# Mutating a minibinder against chromate reductase

The target was chromate reductase from Thermosporothrix.

Target sequence: MTIHIVGFTGSIRKGSFNRATLETARELLPSDVELEIISIGDLPLFNQDLETNLPEPVVQFREKIRNADGLLISSPEHNHSMPAALKNALDWSSRPVNNPIMRGKPTAVMAGGANTGAVRAMEHVRQVLLHLEVNLVNKPEVLFFNIWNLVNEEGKITDPTTLQFMNTMLQNLVALIRQTKADLALAH

Starting binder sequence: MLENATRFEMELEPDEKNGIYILTIYFYDENGDEEPTVGIIADKDRAEEDYEYLKRYFKRRLGQ

Predicted structure:
């Protein structure tokens, strides 16, 4: 049975280093786990007036989140917080309020940037995710300091120690997904 | 991570084989248990500066 994880980053630029962490994660996952990396840059700015006729990019984004077995988020840090695009995606995932597509969803977060490793963005993203009631992977939390030194010219992270910590986080995400699916089966 | 933390500890260990430093940050609540945060510092020439910056950041954040 194939597990389906949806991944996205707060960086919308091509060649982003946080995109590279998602590409590396895809290569570390076992063959029965698929990671679909999606773009969030095309989501219109959240606007409650649009809830009565959701824009097509929002409909598709919400459907991908709803159908995913788990989520993997990789965030840079902009102005001591998460990027505007990431916050916007999380806002759309919270609406309409009667359709909580992220509640209980197994989720892992990575963060990476310059000399602070995006630690403030990590804290802010986790705070929002707790409010959305995701099922969050807590160990390890992976921060990438000076992330451009970790990503080679092919857009990949090859350092064995880095790969080991990423793999531990990913294995914990997969284990949480399997536990969540088992719990749902027992609940009827 | 920081929501319930009352203190923290930090360890900076070189990984000379791979040319990086591993930063581990332990946050403790009133019960003495907390999960570690693992940082990967890819620029070993900046490792001490990054460590000291984060130490000051968490000291201010936790009121230490």

Every structure and binding effect described here was predicted by computation, and none was measured.

## 1. Leu54Phe

For Leu54Phe, the predicted binding verdict was unfavorable. Leu54, in the binder's first helix, had packed against target Phe145, whereas the mutant could not be placed on the target with confidence. A rigid aromatic ring may have been too bulky for a space that accommodated leucine. The starting design remained the parent sequence.

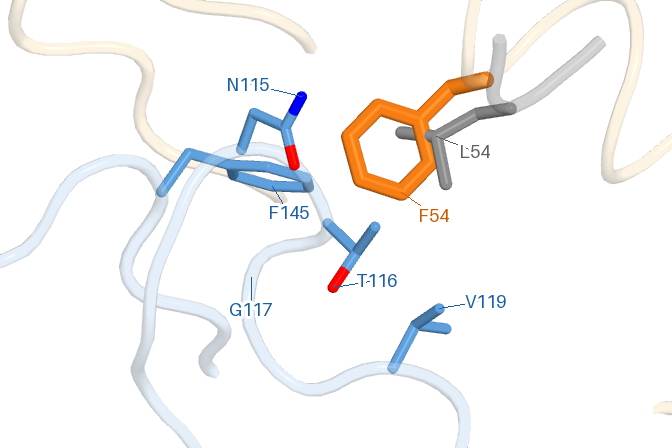
Leu54Phe near target Thr116, Val119 and Phe145, with the old side chain in gray, the new one in orange and target residues in blue. These views use one predicted model apiece and draw its polar contacts as dashes; a bond that most other predictions lack is treated as absent in the text.

## 2. Leu2Gln/Leu54Ala/Tyr57Phe/Arg61Val

With Leu2Gln/Leu54Ala/Tyr57Phe/Arg61Val engineered into the binder, the target was predicted to find it a looser partner. In the parent sequence, Leu2 had packed on target Glu123, Tyr57 had hydrogen-bonded to that glutamate, and Arg61 had formed a salt bridge with it. Phenylalanine lacks the hydroxyl and valine the charge for those polar contacts, while alanine offers target Phe145 less surface than Leu54 did. No reliable complex emerged, and no single mutation could be blamed. The set was discarded.

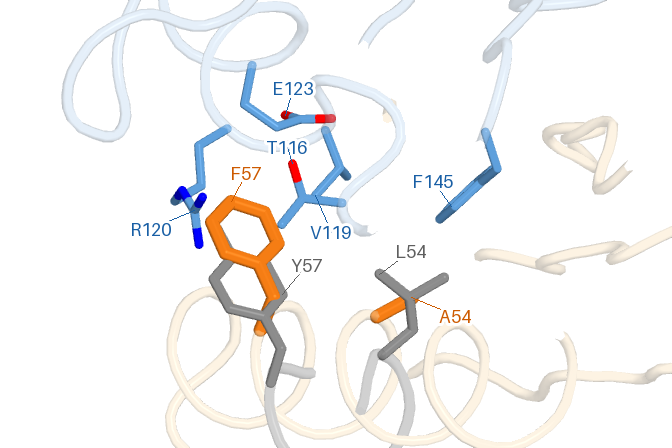
Tyr57Phe and Leu54Ala, shown with target Val119, Arg120, Glu123 and Phe145.

## 3. Ile20Leu

Predicted affinity after Ile20Leu stood above that of the parent sequence. On the binder's second strand, Ile20 had rested on target Thr161, and leucine lay against target Asp159 instead. Moving the branch farther from the backbone may have suited this edge of the site. Binder Met1 also gained packing on target Met122 and backbone hydrogen bonds to target Arg126 and Glu141, so the benefit need not have been local. Leu20 was carried forward.

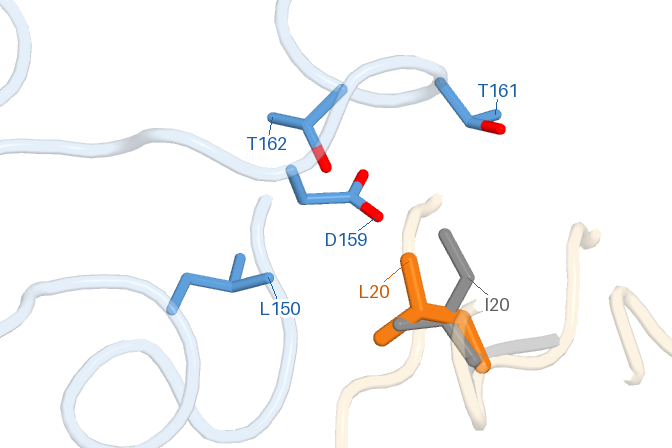
Ile20Leu beside target Leu150, Asp159, Thr161 and Thr162.

## 4. Asp43Glu

Looking at Asp43Glu, the computed verdict on binding was unfavorable. Asp43, in the loop after the binder's third strand, had packed on target Asn146. Glutamate preserved the charge and added only a methylene group, yet the binding mode became uncertain. The loop may have had little tolerance for extra length, and aspartate was retained.

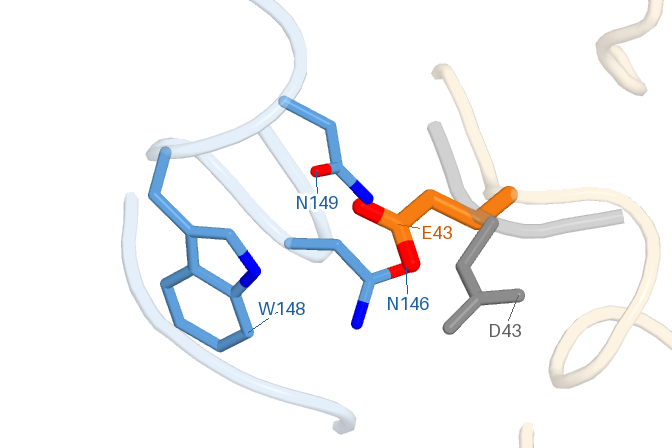
Asp43Glu laid onto the earlier design's pose, near target Asn146, Trp148 and Asn149.

## 5. Pro36Leu

Given Pro36Leu, the target was expected to find the binder a much tighter partner. Pro36, in the third strand, had only grazed target residues Asn138 to Glu141. Leucine made backbone-to-backbone hydrogen bonds with target Asn138 and Glu141 and packed on target Lys139 and Pro140.

This strand already paired with a target strand, as neighbors do in a β-sheet. Proline has no amide hydrogen to donate and restricts the backbone, so replacing it probably let the pairing extend. The gain came despite binder Met1 losing several contacts, and Leu36 joined the parent sequence.

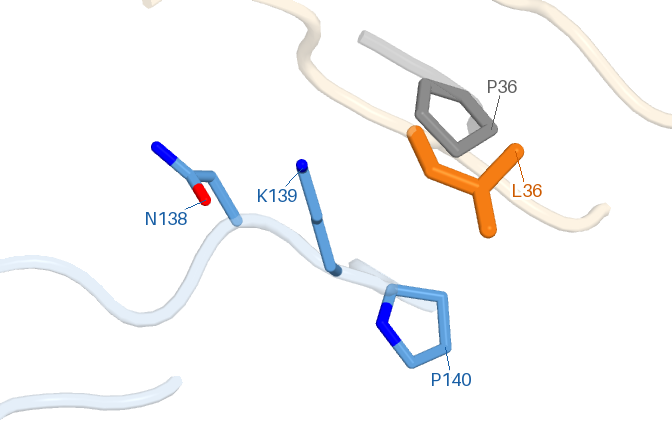
Pro36Leu alongside target Asn138, Lys139 and Pro140.

## 6. Asp43Gln

Modelled affinity after Asp43Gln fell far below that of the parent sequence. Where Asp43 had leaned on target Asn146, the mutant yielded no dependable arrangement to inspect. Glutamine and the earlier glutamate differ in charge but share a longer side chain, which suggested that length or loop geometry mattered here. Aspartate again stayed.

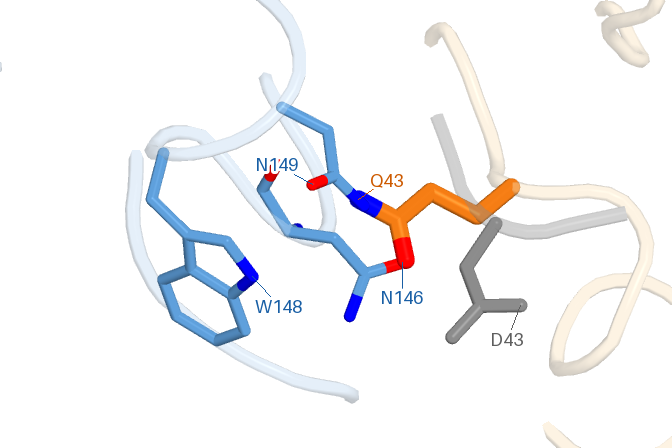
Asp43Gln superimposed on the earlier design's pose, with target Asn146, Trp148 and Asn149.

## 7. Asp50Gln

For Asp50Gln, the predicted binding verdict was favorable. Asp50, in the first helix, had packed on target Asn115 and Phe145. Glutamine kept that packing and added hydrogen bonds to target Asn115 and Asn146, plausibly because its amide reaches farther and can donate as well as accept. Elsewhere, binder Arg46 lost its hydrogen bond to target Asn115, and binder Met1 regained the contacts lost in round 5. Gln50 was adopted.

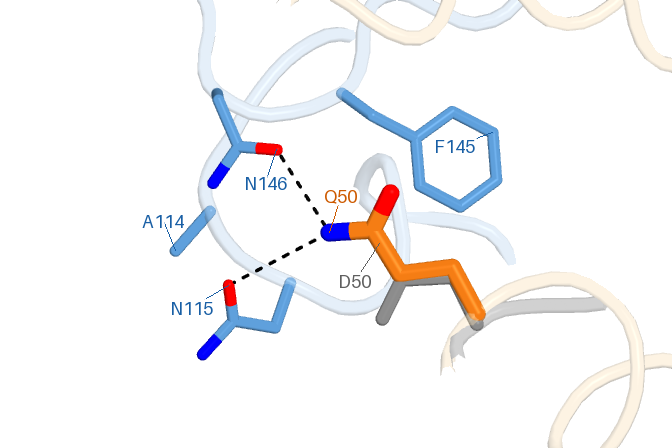
Asp50Gln among target Ala114, Asn115, Phe145 and Asn146.

## 8. Leu2Ile/Asn18Ser/Val38Ile/Ala42Pro

Once Leu2Ile/Asn18Ser/Val38Ile/Ala42Pro was introduced, the target was predicted to find the binder a tighter partner. Ile38, in the third strand, preserved valine's backbone pairing with target Glu141 and Leu143 and brought a larger side chain to target Pro140 and Phe165. Pro42, just beyond the strand, gave up alanine's backbone hydrogen bonds but packed on target Phe145, Asn146, Asn149 and Leu150.

Ser18 lost asparagine's hydrogen bond to target Thr161, and position 2 remained peripheral. Binder Leu20 reached target Leu150, binder Arg46 recovered its bond to target Asn115, and binder Asp43 left target Asn146. Better nonpolar packing may have outweighed the lost bonds, but no mutation could be credited individually. All four were carried forward.

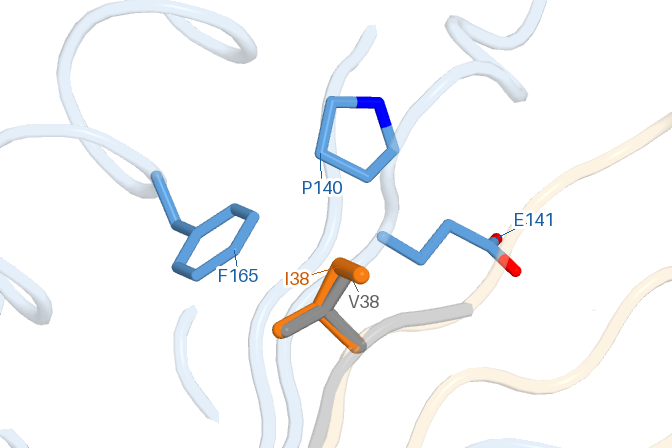
Val38Ile next to target Pro140, Glu141 and Phe165.

## 9. Phe58Tyr

Computed affinity after Phe58Tyr stood below that of the parent sequence. Phe58, in the first helix, had packed on target Val119. Tyrosine kept this contact and also packed on and hydrogen-bonded to target Glu123, but binder Met1 lost target Met122 and binder Leu20 lost target Leu150. The new bond may not have repaid the cost of taking a hydroxyl out of water, particularly as binder Tyr57 and Arg61 already engaged that glutamate. Phenylalanine was kept.

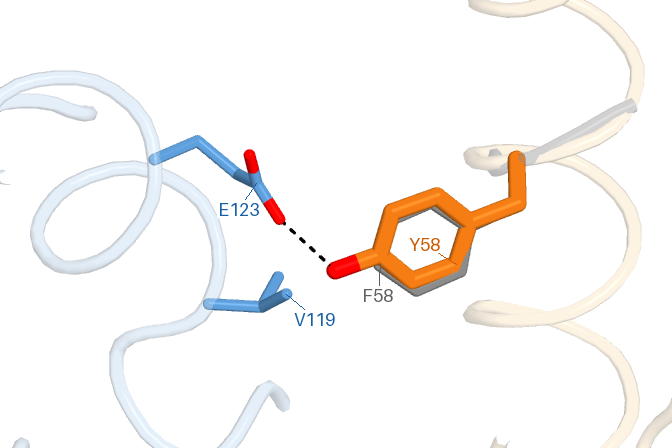
Phe58Tyr with target Val119 and Glu123.

## 10. Asp15Gln/Ser18Tyr/Leu20Gln/Pro42Phe

Looking at Asp15Gln/Ser18Tyr/Leu20Gln/Pro42Phe, the predicted verdict was strongly unfavorable for binding. Asp15 had hydrogen-bonded to target Thr161, Ser18 had been marginal, and Leu20 and Pro42 had both packed on target Leu150. The mutations made one of these nonpolar contacts polar and put a large ring at the other, either of which might have disrupted the patch. With no trustworthy model of the complex, the cause remained unresolved, and the set was dropped.

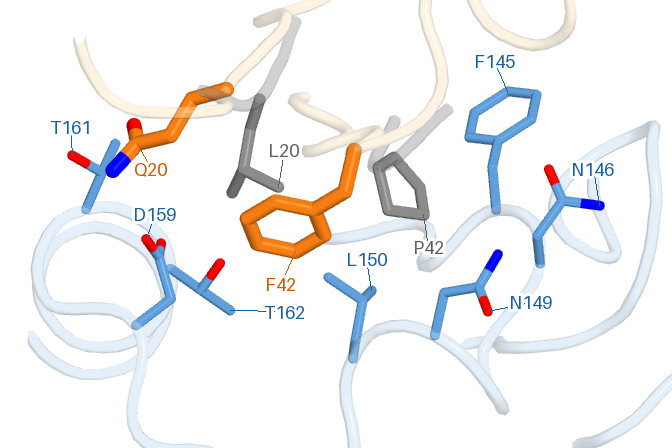
Pro42Phe and Leu20Gln laid onto the earlier design's pose, near target Phe145, Asn149, Leu150 and Asp159.

## 11. Arg61Asn

With Arg61Asn in the binder, the target was expected to find it a looser partner. Arg61, late in the first helix, had formed a salt bridge with target Glu123, and asparagine offered only a neutral hydrogen bond in its place. The salt bridge between binder Glu3 and target Arg126 also disappeared. A long, positive side chain appeared to suit the glutamate better, and arginine stayed.

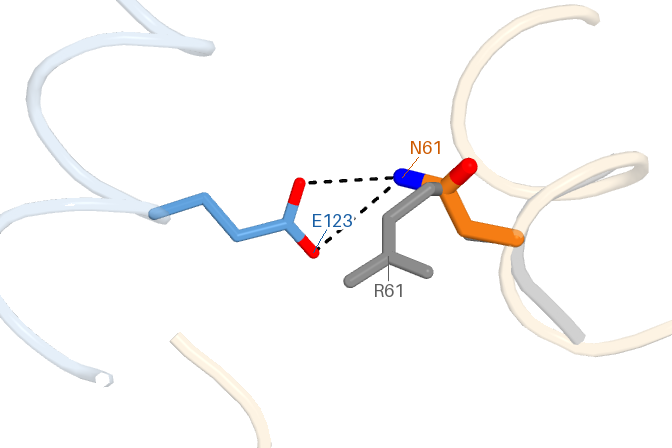
Arg61Asn opposite target Glu123.

## 12. Ile2His

Predicted affinity after Ile2His stood about level with that of the parent sequence. Ile2, in the N-terminal loop, had only brushed target Glu123, whereas histidine hydrogen-bonded to it and packed on target Arg126. However, binder Tyr57 lost its own bond to that glutamate, and binder Ile40 lost its packing on target Phe144. The gains and losses may simply have cancelled. Histidine was not adopted.

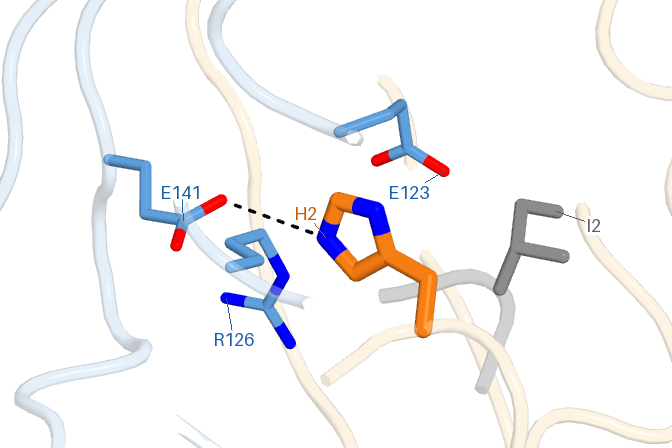
Ile2His near target Glu123, Arg126 and Glu141.

## 13. Glu35Asp

For Glu35Asp, the modelled binding verdict was neutral. Glu35, at the start of the third strand, had formed a salt bridge with target Arg126 and a hydrogen bond with target Asn138. The shorter aspartate kept only the packing on Asn138. Those polar contacts evidently added little, perhaps because water competed for them. The parent sequence was unchanged.

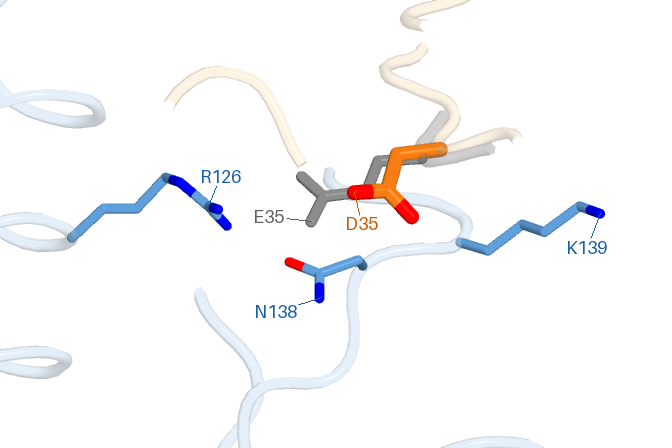
Glu35Asp beside target Arg126, Asn138 and Lys139.

## 14. Asp15Met

When Asp15Met was engineered in, the target was predicted to find the binder a looser partner. Asp15, on the first strand, had both packed on and hydrogen-bonded to target Thr161. Methionine preserved only the packing, and binder Met1 also lost contact with target Met122. The threonine seemed better served by a good hydrogen-bond acceptor than by nonpolar surface alone. Aspartate was retained.

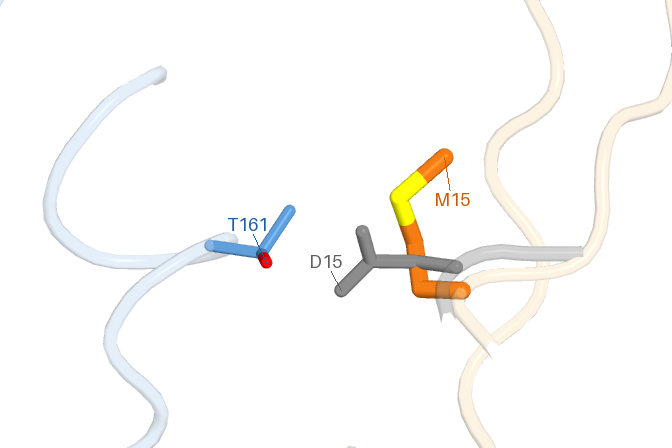
Asp15Met with target Thr161.

## 15. Glu35Lys

Expected affinity after Glu35Lys remained roughly level with that of the parent sequence. The reversal replaced the salt bridge to target Arg126 with a nearby like charge, and binder Glu3 lost its bridge to that arginine too. Lysine, however, paired with target Glu141 and still packed on target Asn138. With both charges available on the target, position 35 appeared to accept either sign. Glu35 stayed in place.

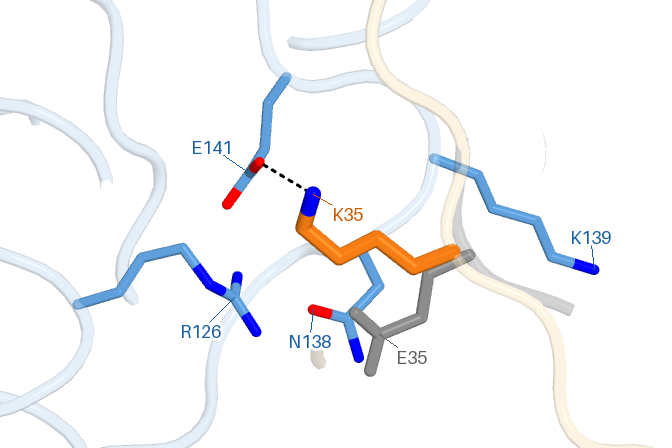
Glu35Lys among target Arg126, Asn138, Lys139 and Glu141.

## 16. Ile41Asn

Looking at Ile41Asn, the computed binding verdict was strongly unfavorable. Ile41, at the end of the third strand, had packed on target Phe145, and without it the prediction settled on no credible complex. Asparagine is polar and favors strands less than isoleucine does, so it may have both spoiled the packing and unsettled the paired backbone. The mutation was rejected.

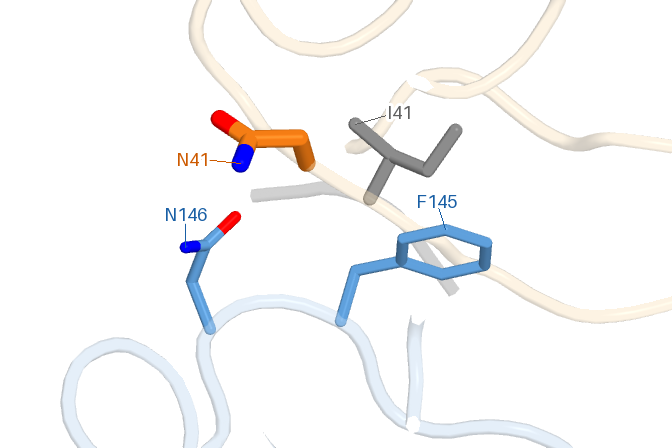
Ile41Asn overlaid on the earlier design's pose, next to target Phe145 and Asn146.

## 17. Ile38Leu

Given Ile38Leu, the target was predicted to find the binder a looser partner. Leucine preserved the backbone bonds to target Glu141 and Leu143 and the packing on target Pro140 and Phe165. Nearby, binder Ile40 gained contact with Phe165 while binder Ile22 lost target Thr161. These small shifts did not clearly explain the result, although isoleucine's β-branching may have supported the strand better. Ile38 was kept.

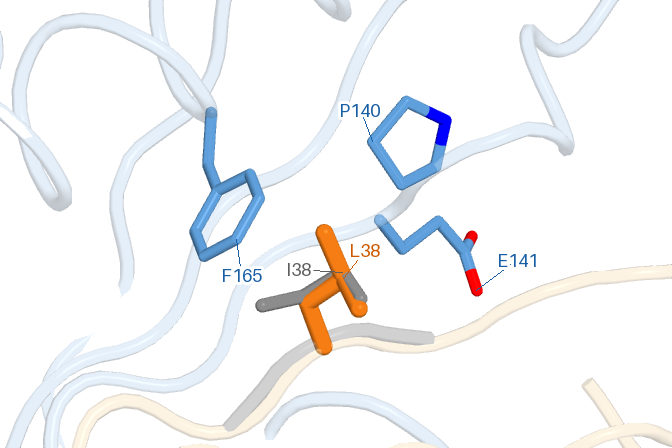
Ile38Leu against target Pro140, Glu141 and Phe165.

## What the predictions favored

The best design came from round 8 and carried Leu2Ile/Asn18Ser/Ile20Leu/Pro36Leu/Val38Ile/Ala42Pro/Asp50Gln. Its interface was modelled with confidence, and its predicted binding was far better than that of the starting design.

Final binder sequence: MIENATRFEMELEPDEKSGLYILTIYFYDENGDEELTIGIIPDKDRAEEQYEYLKRYFKRRLGQ

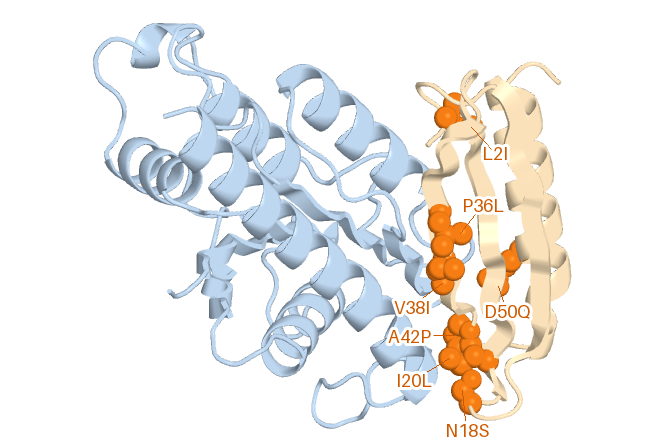
The whole final complex, with the target in pale blue, the binder in pale orange and the side chains that differ from the start as orange spheres.

Above all, the predictions favored a binder strand whose backbone paired, through positions 36, 38 and 40, with the target between Asn138 and Phe145. This called for leucine rather than proline at 36, and isoleucine did better than leucine at 38. Around the strand they favored medium-sized nonpolar side chains: binder Ile41 and Leu54 on target Phe145, and binder Leu20, Ile40 and Pro42 on target Leu150, although the proline was never tested alone. Binder Phe58 was preferred to tyrosine over target Val119.

At the margins, the favored polar partners were binder Gln50 for target Asn115 and Asn146, binder Asp15 for target Thr161, and binder Arg61 for target Glu123. Binder positions 2 and 35 tolerated changes in chemistry. The changes to avoid, by these predictions, were a polar residue at 41, an aromatic ring at 54, a longer side chain at 43, and removal of the charge at 61 or the hydrogen bond at 15.